Nanobody design against Pseudomonas fluorescens DamX

The target is the cell division protein DamX.

Target sequence: MTVAKAAGGSWYAGQPTGNYVVQILGTSSESAAQNFVKEQGGEYRYFKKVLNGKPLYVITYGNFANRDAAVSAIKALPAKVQAGKPWPRTVASVQQELATTR

Starting nanobody, numbered sequentially: QVKLEESGGGSVQAGGSLRLSCAASGHISDFRGWGWFRQVPGKEREGVARISNYDGYTWYADSVRDRFTISQDNAKNTVYLQMNSLKLEDTAIYYCTLERLYTLDYGKGYEVWGQGTQVTVSS

The predicted pose of the binder on its target:
């Protein structure tokens, strides 16, 4: 997986709007987000949002057909990740945030 | 900076109803959802209800399910807790919260809490 592909919002734009991702955590440092995704591998991705003129990089896990599948996936995440209280959210909600950032 | 203000608390007889409101000052798009907690003095706070800003999903503690309903009006930056069929055990201080995304930069400062509003249920 290339760093450039992990940084883009285009992956989220191409997914069914009713699907769910698991929101893991955010960081103001793009390098920290990139390192997280690189070290965890697999289905971790991130997108950039801009809030009050400042970037926030939001890390997500997976791509699930429904909320129950996303919730089940949370239970399988490492305990340290679960301590941040990961939260299922629709792809539509991510797409809406990406649209307002552009 | 976001501030929360609860209202709607008070005294009611068992079996009655109350509606709590909580208004946020400021922009809430950073927050993933609202919560209501309650605390009986001398005991730990317990979660009562939560609602997601992303998909509107609601969660309720077993002790209040089917009696309490959480709802939100994002145009007014307000969350509500409709409490029906109130019981003596529902007597507590009720707090609203906003819960933001956990961040590596700032640690666990991800919740904002209101000052609380007293609910008293009498027989």
């Amino acid at each position: 997986m290339t760093v450039a592909k992990a940084a883009g919002g285009s992956w989220y734009a191409g997914q069914p709007t009713g699907n769910y991702v698991v929101q893991i955590l955010g960081t103001s440092s793009e390098s920290a987000a990139q390192n997280f995704v690189k070290e965890q591998g697999g289905e971790y991705r991130y997108f950039k949002k801009v809030l009050n003129g400042k970037p926030l990089y939001v890390i997500t896990y997976g791509n699930f057909a429904n909320r129950d599948a996303a919730v089940s996936a949370i239970k399988a995440l490492p305990a340290k990740v679960q301590a941040g209280k990961p939260w299922p959210r629709t792809v539509a909600s991510v797409q809406q945030e990406l649209a307002t950032t552009r | 900076q976001v501030k929360l203000e609860e209202s709607g608390g008070g005294s009611v007889q068992a079996g009655g109803s109350l509606r709590l409101s909580c208004a946020a000052s400021g922009h809430i798009s950073d927050f993933r959802g609202w919560g209501w907690f309650r605390q009986v003095p001398g005991k730990e706070r317990e979660g009562v209800a939560r609602i997601s800003n992303y998909d509107g999903y609601t969660w309720y503690a077993d002790s209040v399910r089917d009696r309490f309903t959480i709802s939100q009006d994002n145009a007014k930056n307000t969350v509500y807790l409709q409490m029906n069929s109130l019981k003596l055990e529902d007597t507590a201080i009720y707090y609203c919260t906003l819960e933001r995304l956990y961040t590596l930069d700032y640690g666990k400062g991800y919740e904002v809490w209101g000052q609380g509003t007293q609910v008293t249920v009498s027989s």

All structures and binding effects here come from computation rather than measurement.

Step 1. Binder Asp30 (CDR1) changes to Met and Tyr54 (CDR2) to Phe. Asp30 rests against target Leu51, while Tyr54 hydrogen-bonds to target Gln23 and touches Trp87, Arg89 and Ser93. The variant ranks lower than the starting design, which stays the reference. No reliable pose emerges; losing the tyrosine hydroxyl may matter, but neither substitution is isolated.

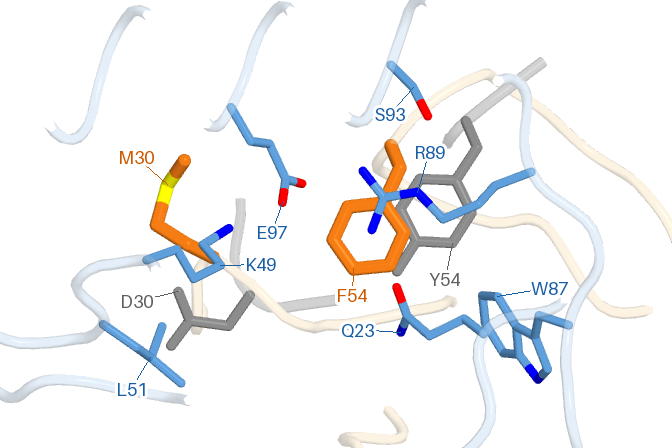
Tyr54 to Phe and Asp30 to Met, with old side chains gray, new ones orange, and target residues including Gln23, Leu51 and Trp87 blue. Each close-up shows one of several predicted models, with close polar atoms joined by dashes; only those that persist from model to model count as bonds in the text.

Step 2. The binder takes Gly33 to Leu (CDR1), Tyr57 to Asn (CDR2) and Glu99 to Pro (CDR3). Gly33 grazes target Trp87, Glu99 lies against it, and Tyr57 contacts target Arg67. The result is a poorer predicted binder with an uncertain placement. Replacing glycine and introducing proline could both distort the loops.

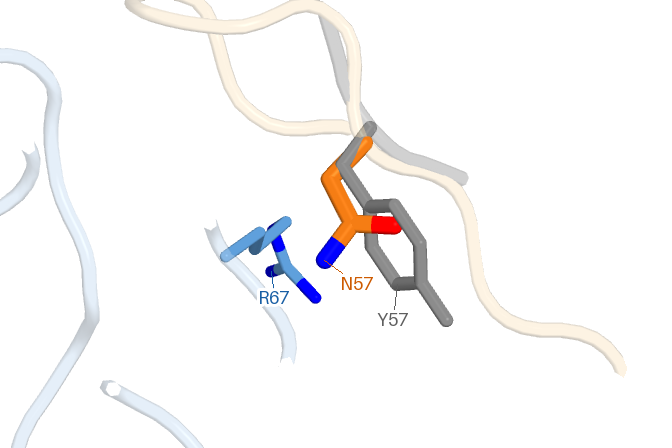
Tyr57 to Asn near target Arg67, overlaid on the reference pose.

Step 3. Binder Asp55 in CDR2, which hydrogen-bonds to target Tyr20 and forms a salt bridge with Arg67, becomes Leu. This is computed to be unfavorable, and the complex is poorly defined. Leucine can make neither polar interaction, which probably explains the loss.

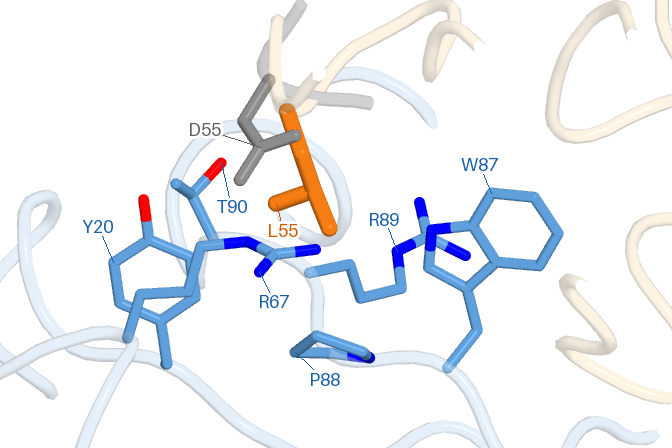
Asp55 to Leu near target Tyr20 and Arg67, overlaid on the reference pose.

Step 4. Binder Tyr57 to Met and Glu99 to Leu replace residues touching target Arg67 and Trp87, respectively. The pair ranks lower, without a dependable binding mode. Methionine may cover arginine less well than a flat ring does, though either change could be responsible.

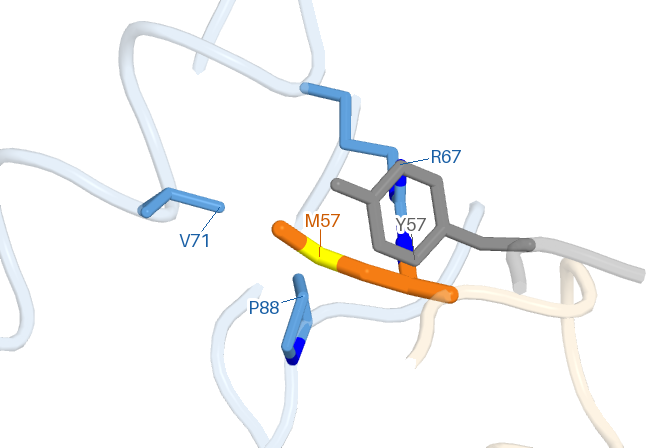
Tyr57 to Met beside target Arg67, Val71 and Pro88.

Step 5. Binder Ser52 (CDR2), at the fringe of target Trp87, becomes Trp, and Thr103 (CDR3), against target Gly26, becomes Tyr. The combination is computed to be unfavorable and cannot be placed reliably. One or both large rings may crowd the interface.

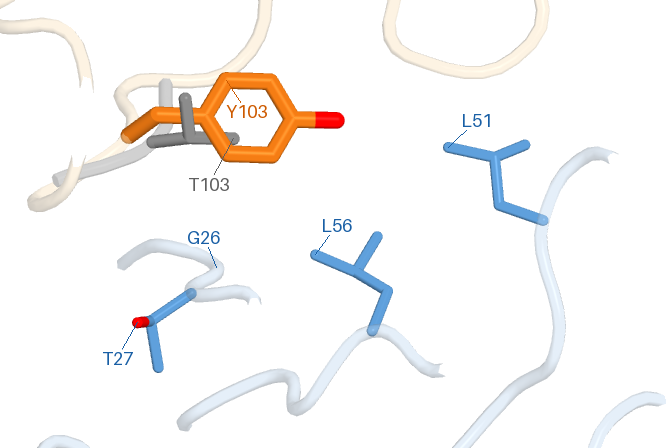
Thr103 to Tyr near target Gly26, Thr27, Leu51 and Leu56.

Step 6. Binder Tyr54 to Phe comes with Arg100 to Ile and Asp105 to Glu, both in CDR3. Tyr54 bonds to target Gln23, Arg100 has no steady partner, and Asp105 hydrogen-bonds to target Thr27 and Ser28. The variant is a poorer predicted binder, its pose unresolved. The missing hydroxyl is again one suspect among several.

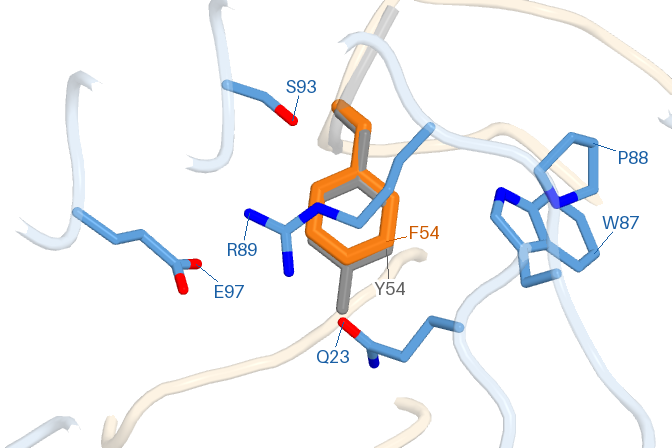
Tyr54 to Phe among target Gln23, Trp87, Arg89 and Ser93.

Step 7. Binder Tyr54 to His and Tyr57 to Trp alter the rings facing target Gln23 and Arg67, respectively. This design ranks lower and lacks a trustworthy pose. Aromatic character alone seems insufficient at one or both positions.

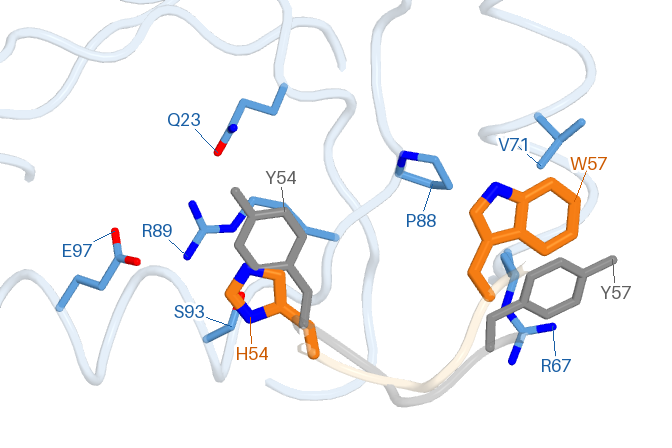
Tyr54 to His and Tyr57 to Trp near target Gln23, Arg67 and Arg89.

Step 8. The binder substitutions are Asp55 to Ser, Leu104 to Ile and Asp105 to Asn. Asp55 pairs with target Arg67, and Asp105 bonds to target Thr27 and Ser28. Leu104, in CDR3, touches target Leu25 and Thr27 and makes a backbone hydrogen bond with Gly26. The set is computed to be unfavorable, with no clear placement. Losing the salt bridge is a plausible cause, as in step 3.

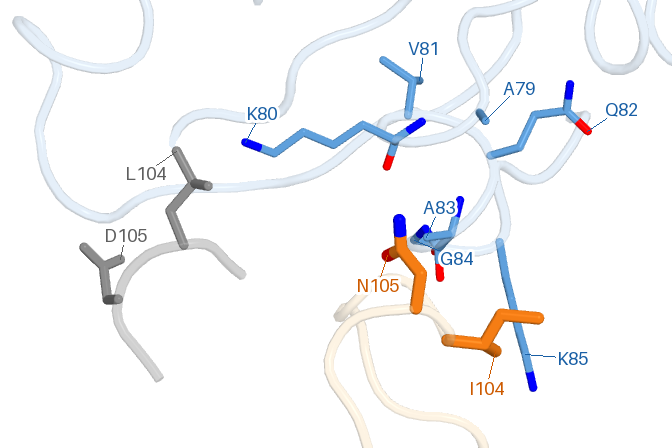
Leu104 to Ile and Asp105 to Asn, overlaid on the reference pose, with target Ala79 through Lys85.

Step 9. Binder Tyr54 to Ser removes the ring lying among target Gln23, Trp87, Arg89 and Ser93. A poorer predicted binder results, with no settled pose. Serine keeps a hydroxyl but is probably too short to reach Gln23 or cover this surface.

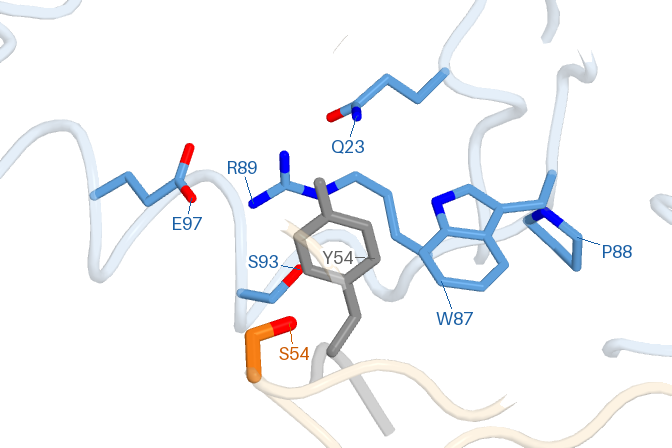
Tyr54 to Ser near target Gln23, Trp87, Arg89 and Ser93.

Step 10. Binder Leu101 in CDR3, nestled against target Gln23, Leu25, Gly26 and Val58, becomes Trp. It ranks lower, and its position on the target is uncertain. The indole may be too bulky to sit against this strand.

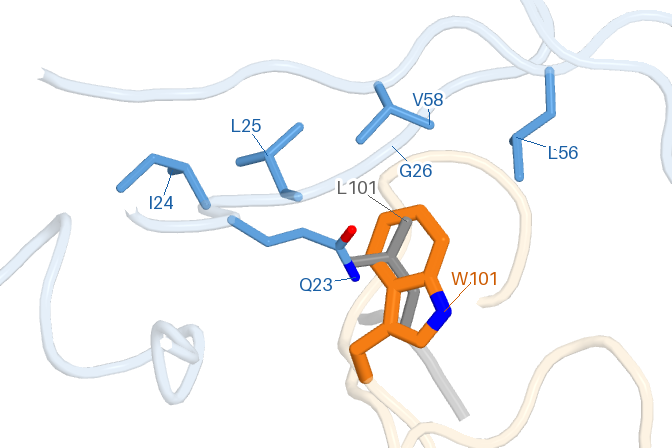
Leu101 to Trp beside target Gln23, Leu25, Gly26 and Val58.

Step 11. The binder receives Arg32 to Lys (CDR1), Tyr57 to Ser and Leu104 to Pro. Arg32 hydrogen-bonds to the target's Lys85 backbone and touches Trp87; Tyr57 meets target Arg67, and Leu104 bonds to target Gly26. Together they are computed to be unfavorable. With no reliable pose, the cause cannot be assigned.

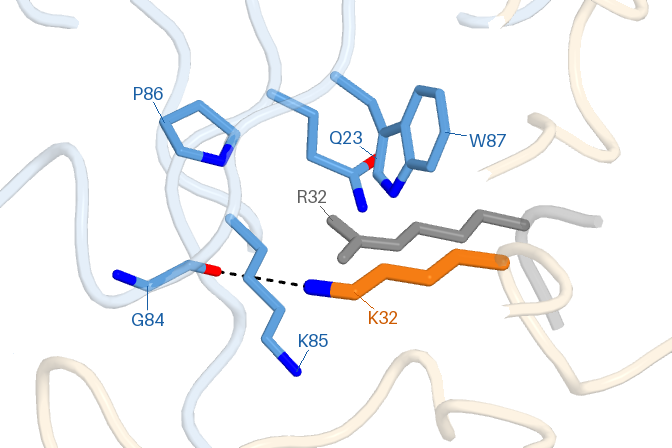
Arg32 to Lys near target Gln23, Lys85 and Trp87.

Step 12. Binder Tyr57, on target Arg67, becomes Glu, and Leu101, on the target's Gln23 to Gly26 stretch, becomes His. The design is a poorer predicted binder with an ill-defined complex. Any attraction between glutamate and arginine apparently fails to offset replacing the ring and the nonpolar leucine.

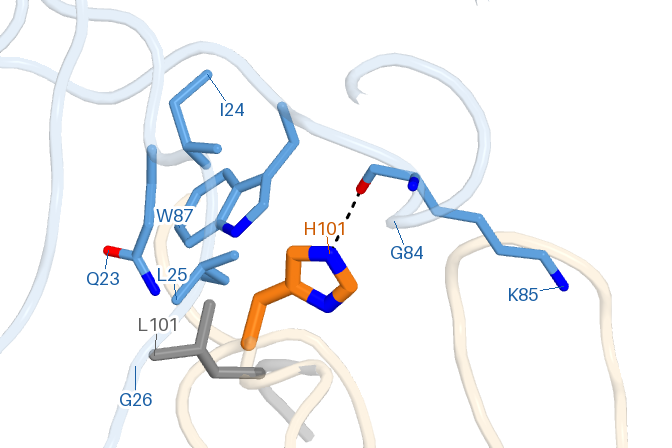
Leu101 to His near target Gln23, Leu25, Gly26 and Trp87.

Step 13. Binder Thr103 to Ile and Asp105 to Glu change the residues touching target Gly26 and bonding to target Thr27 and Ser28. The pair ranks higher and becomes the reference. Ile103 now meets target Leu56, and Glu105 keeps the aspartate's hydrogen bonds. Binder Leu101 loses target Val58, and binder Leu104 loses target Leu25. The new hydrophobic contact may drive the gain, but the substitutions' shares are unknown.

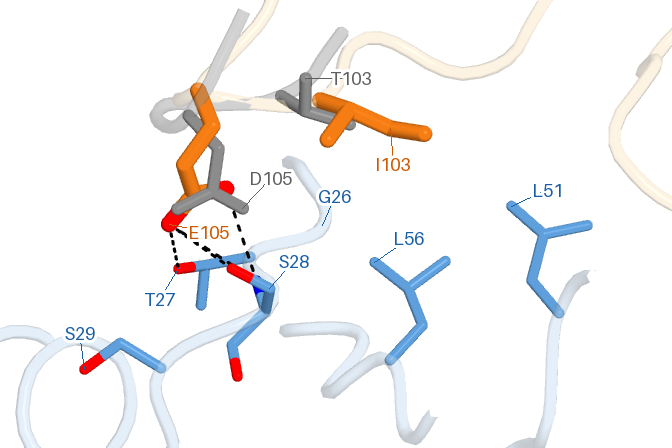
Thr103 to Ile and Asp105 to Glu near target Thr27, Ser28 and Leu56.

Step 14. Binder Arg32, which bonds to the target's Lys85 backbone and lies on Trp87, becomes Gln. The ranking is essentially unchanged, so the reference keeps Arg32. Gln32 stays on Trp87 and hydrogen-bonds to target Gln23 instead. Binder Ser52 gains contact with Trp87, and binder Leu101 regains target Val58. Trading one hydrogen bond for another appears to be an even exchange.

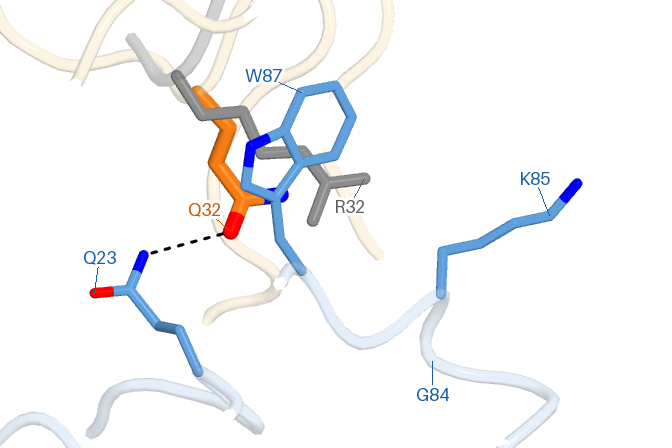
Arg32 to Gln among target Gln23, Lys85 and Trp87.

Step 15. Binder Leu104 to Pro replaces a residue that touches target Thr27 and makes a backbone hydrogen bond with Gly26. This is a better predicted binder and is carried forward. Pro104, which has no backbone NH, gives up that bond and rests on target Leu25. Binder Leu101 and Ile103 gain contact with Gly26, while binder Tyr102 leaves Leu25 and Glu105 packs less against target Ser28. Proline may hold CDR3 in a fitting shape; the loss in step 11 could reflect its companion substitutions or the earlier background.

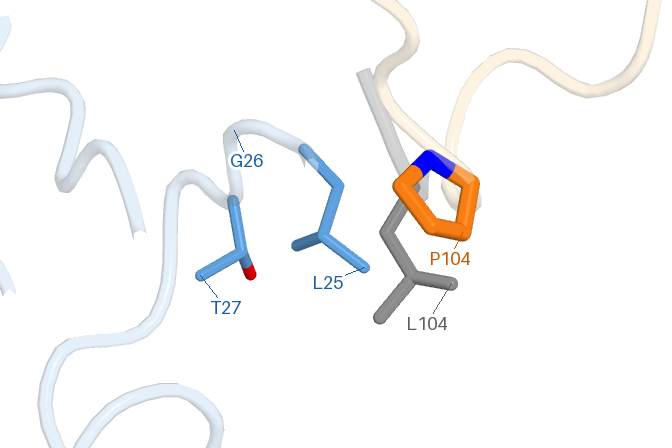
Leu104 to Pro beside target Leu25, Gly26 and Thr27.

Step 16. Binder Leu101, now against target Gln23, Leu25 and Gly26, again becomes Trp. The variant ranks far lower and has no dependable pose. The revised loop seems no more able to accommodate the large ring.

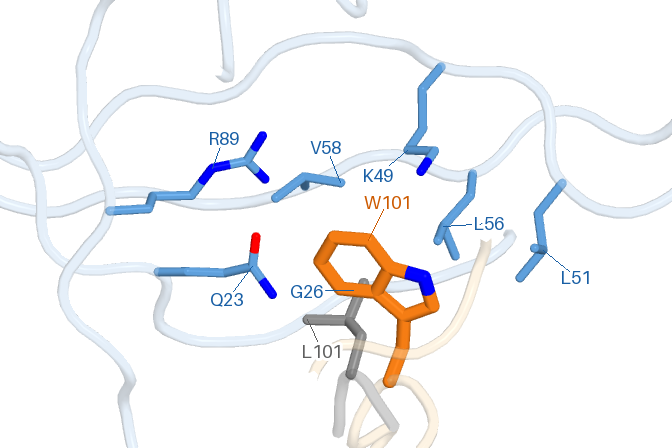
Leu101 to Trp near target Gln23, Gly26, Leu56 and Val58.

Step 17. The binder takes Ser29 to Asn (CDR1), Ser52 to Arg and Glu111 to Gly (CDR3). Ser29 brushes target Lys49, Leu51 and Asn52; Ser52 hydrogen-bonds to target Trp87; Glu111 lightly touches target Lys85. The set is computed to be strongly unfavorable, leaving the placement unresolved. Crowding at Trp87 or added positive charge near a basic surface could contribute.

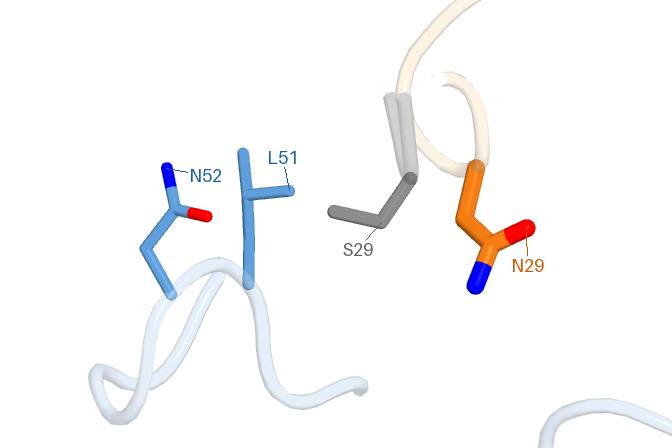
Ser29 to Asn near target Leu51 and Asn52, overlaid on the reference pose.

Step 18. Binder Asp30 to Leu and Arg32 to Gln come with Arg50 to Lys in CDR2. Asp30 touches target Leu51, Arg32 contacts target Lys85 and Trp87, and Arg50 has no steady partner. The design ranks higher and becomes the reference. Leu30 lies on Leu51, Gln32 bonds to target Gln23 while staying on Trp87, and Lys50 remains unengaged. Binder Tyr102 regains target Leu25, and binder Tyr54 loses packing with Gln23 but keeps its hydrogen bond. Since Gln32 alone made little difference earlier, the leucine pairing is a plausible but unproven explanation.

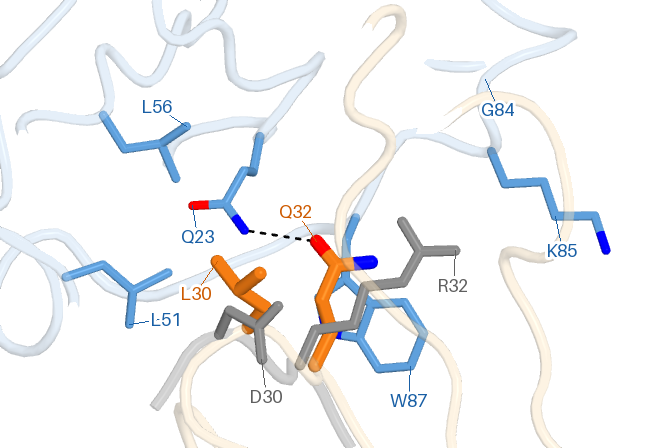
Arg32 to Gln and Asp30 to Leu near target Gln23, Leu51 and Trp87.

The best design overall combines steps 13, 15 and 18. It is a far better predicted binder than the start, with a confidently modelled interface.

Final sequence: QVKLEESGGGSVQAGGSLRLSCAASGHISLFQGWGWFRQVPGKEREGVAKISNYDGYTWYADSVRDRFTISQDNAKNTVYLQMNSLKLEDTAIYYCTLERLYIPEYGKGYEVWGQGTQVTVSS

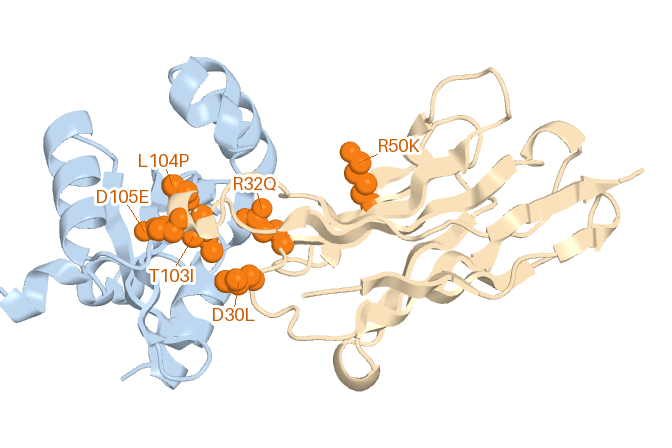
The final complex, with the target pale blue, the binder pale orange and side chains differing from the start as orange spheres.

The predictions favor a binder whose CDR3 follows the target's Gln23 to Ser28 stretch. That means a compact hydrophobic Leu101, Tyr102 making a backbone hydrogen bond to target Gly26, proline at 104, and Glu105 bonding to target Thr27 and Ser28. Nonpolar binder residues at 30 and 103 appear to suit target Leu51 and Leu56, though both arrived alongside other changes.

In CDR2, the predictions favor Tyr54, with its ring on target Trp87 and Arg89 and a hydrogen bond to Gln23, and an acidic Asp55 for target Tyr20 and Arg67. Binder Tyr57 also covers Arg67, but is never varied alone. Binder position 32 accepts Arg or Gln against target Trp87, which binder Glu99 also touches, and binder Glu111 ends up in a salt bridge with target Lys85. The clearest things to avoid in the binder are tryptophan at 101, serine at 54 and leucine in place of the charge at 55; bulky residues at 52 are also suspect.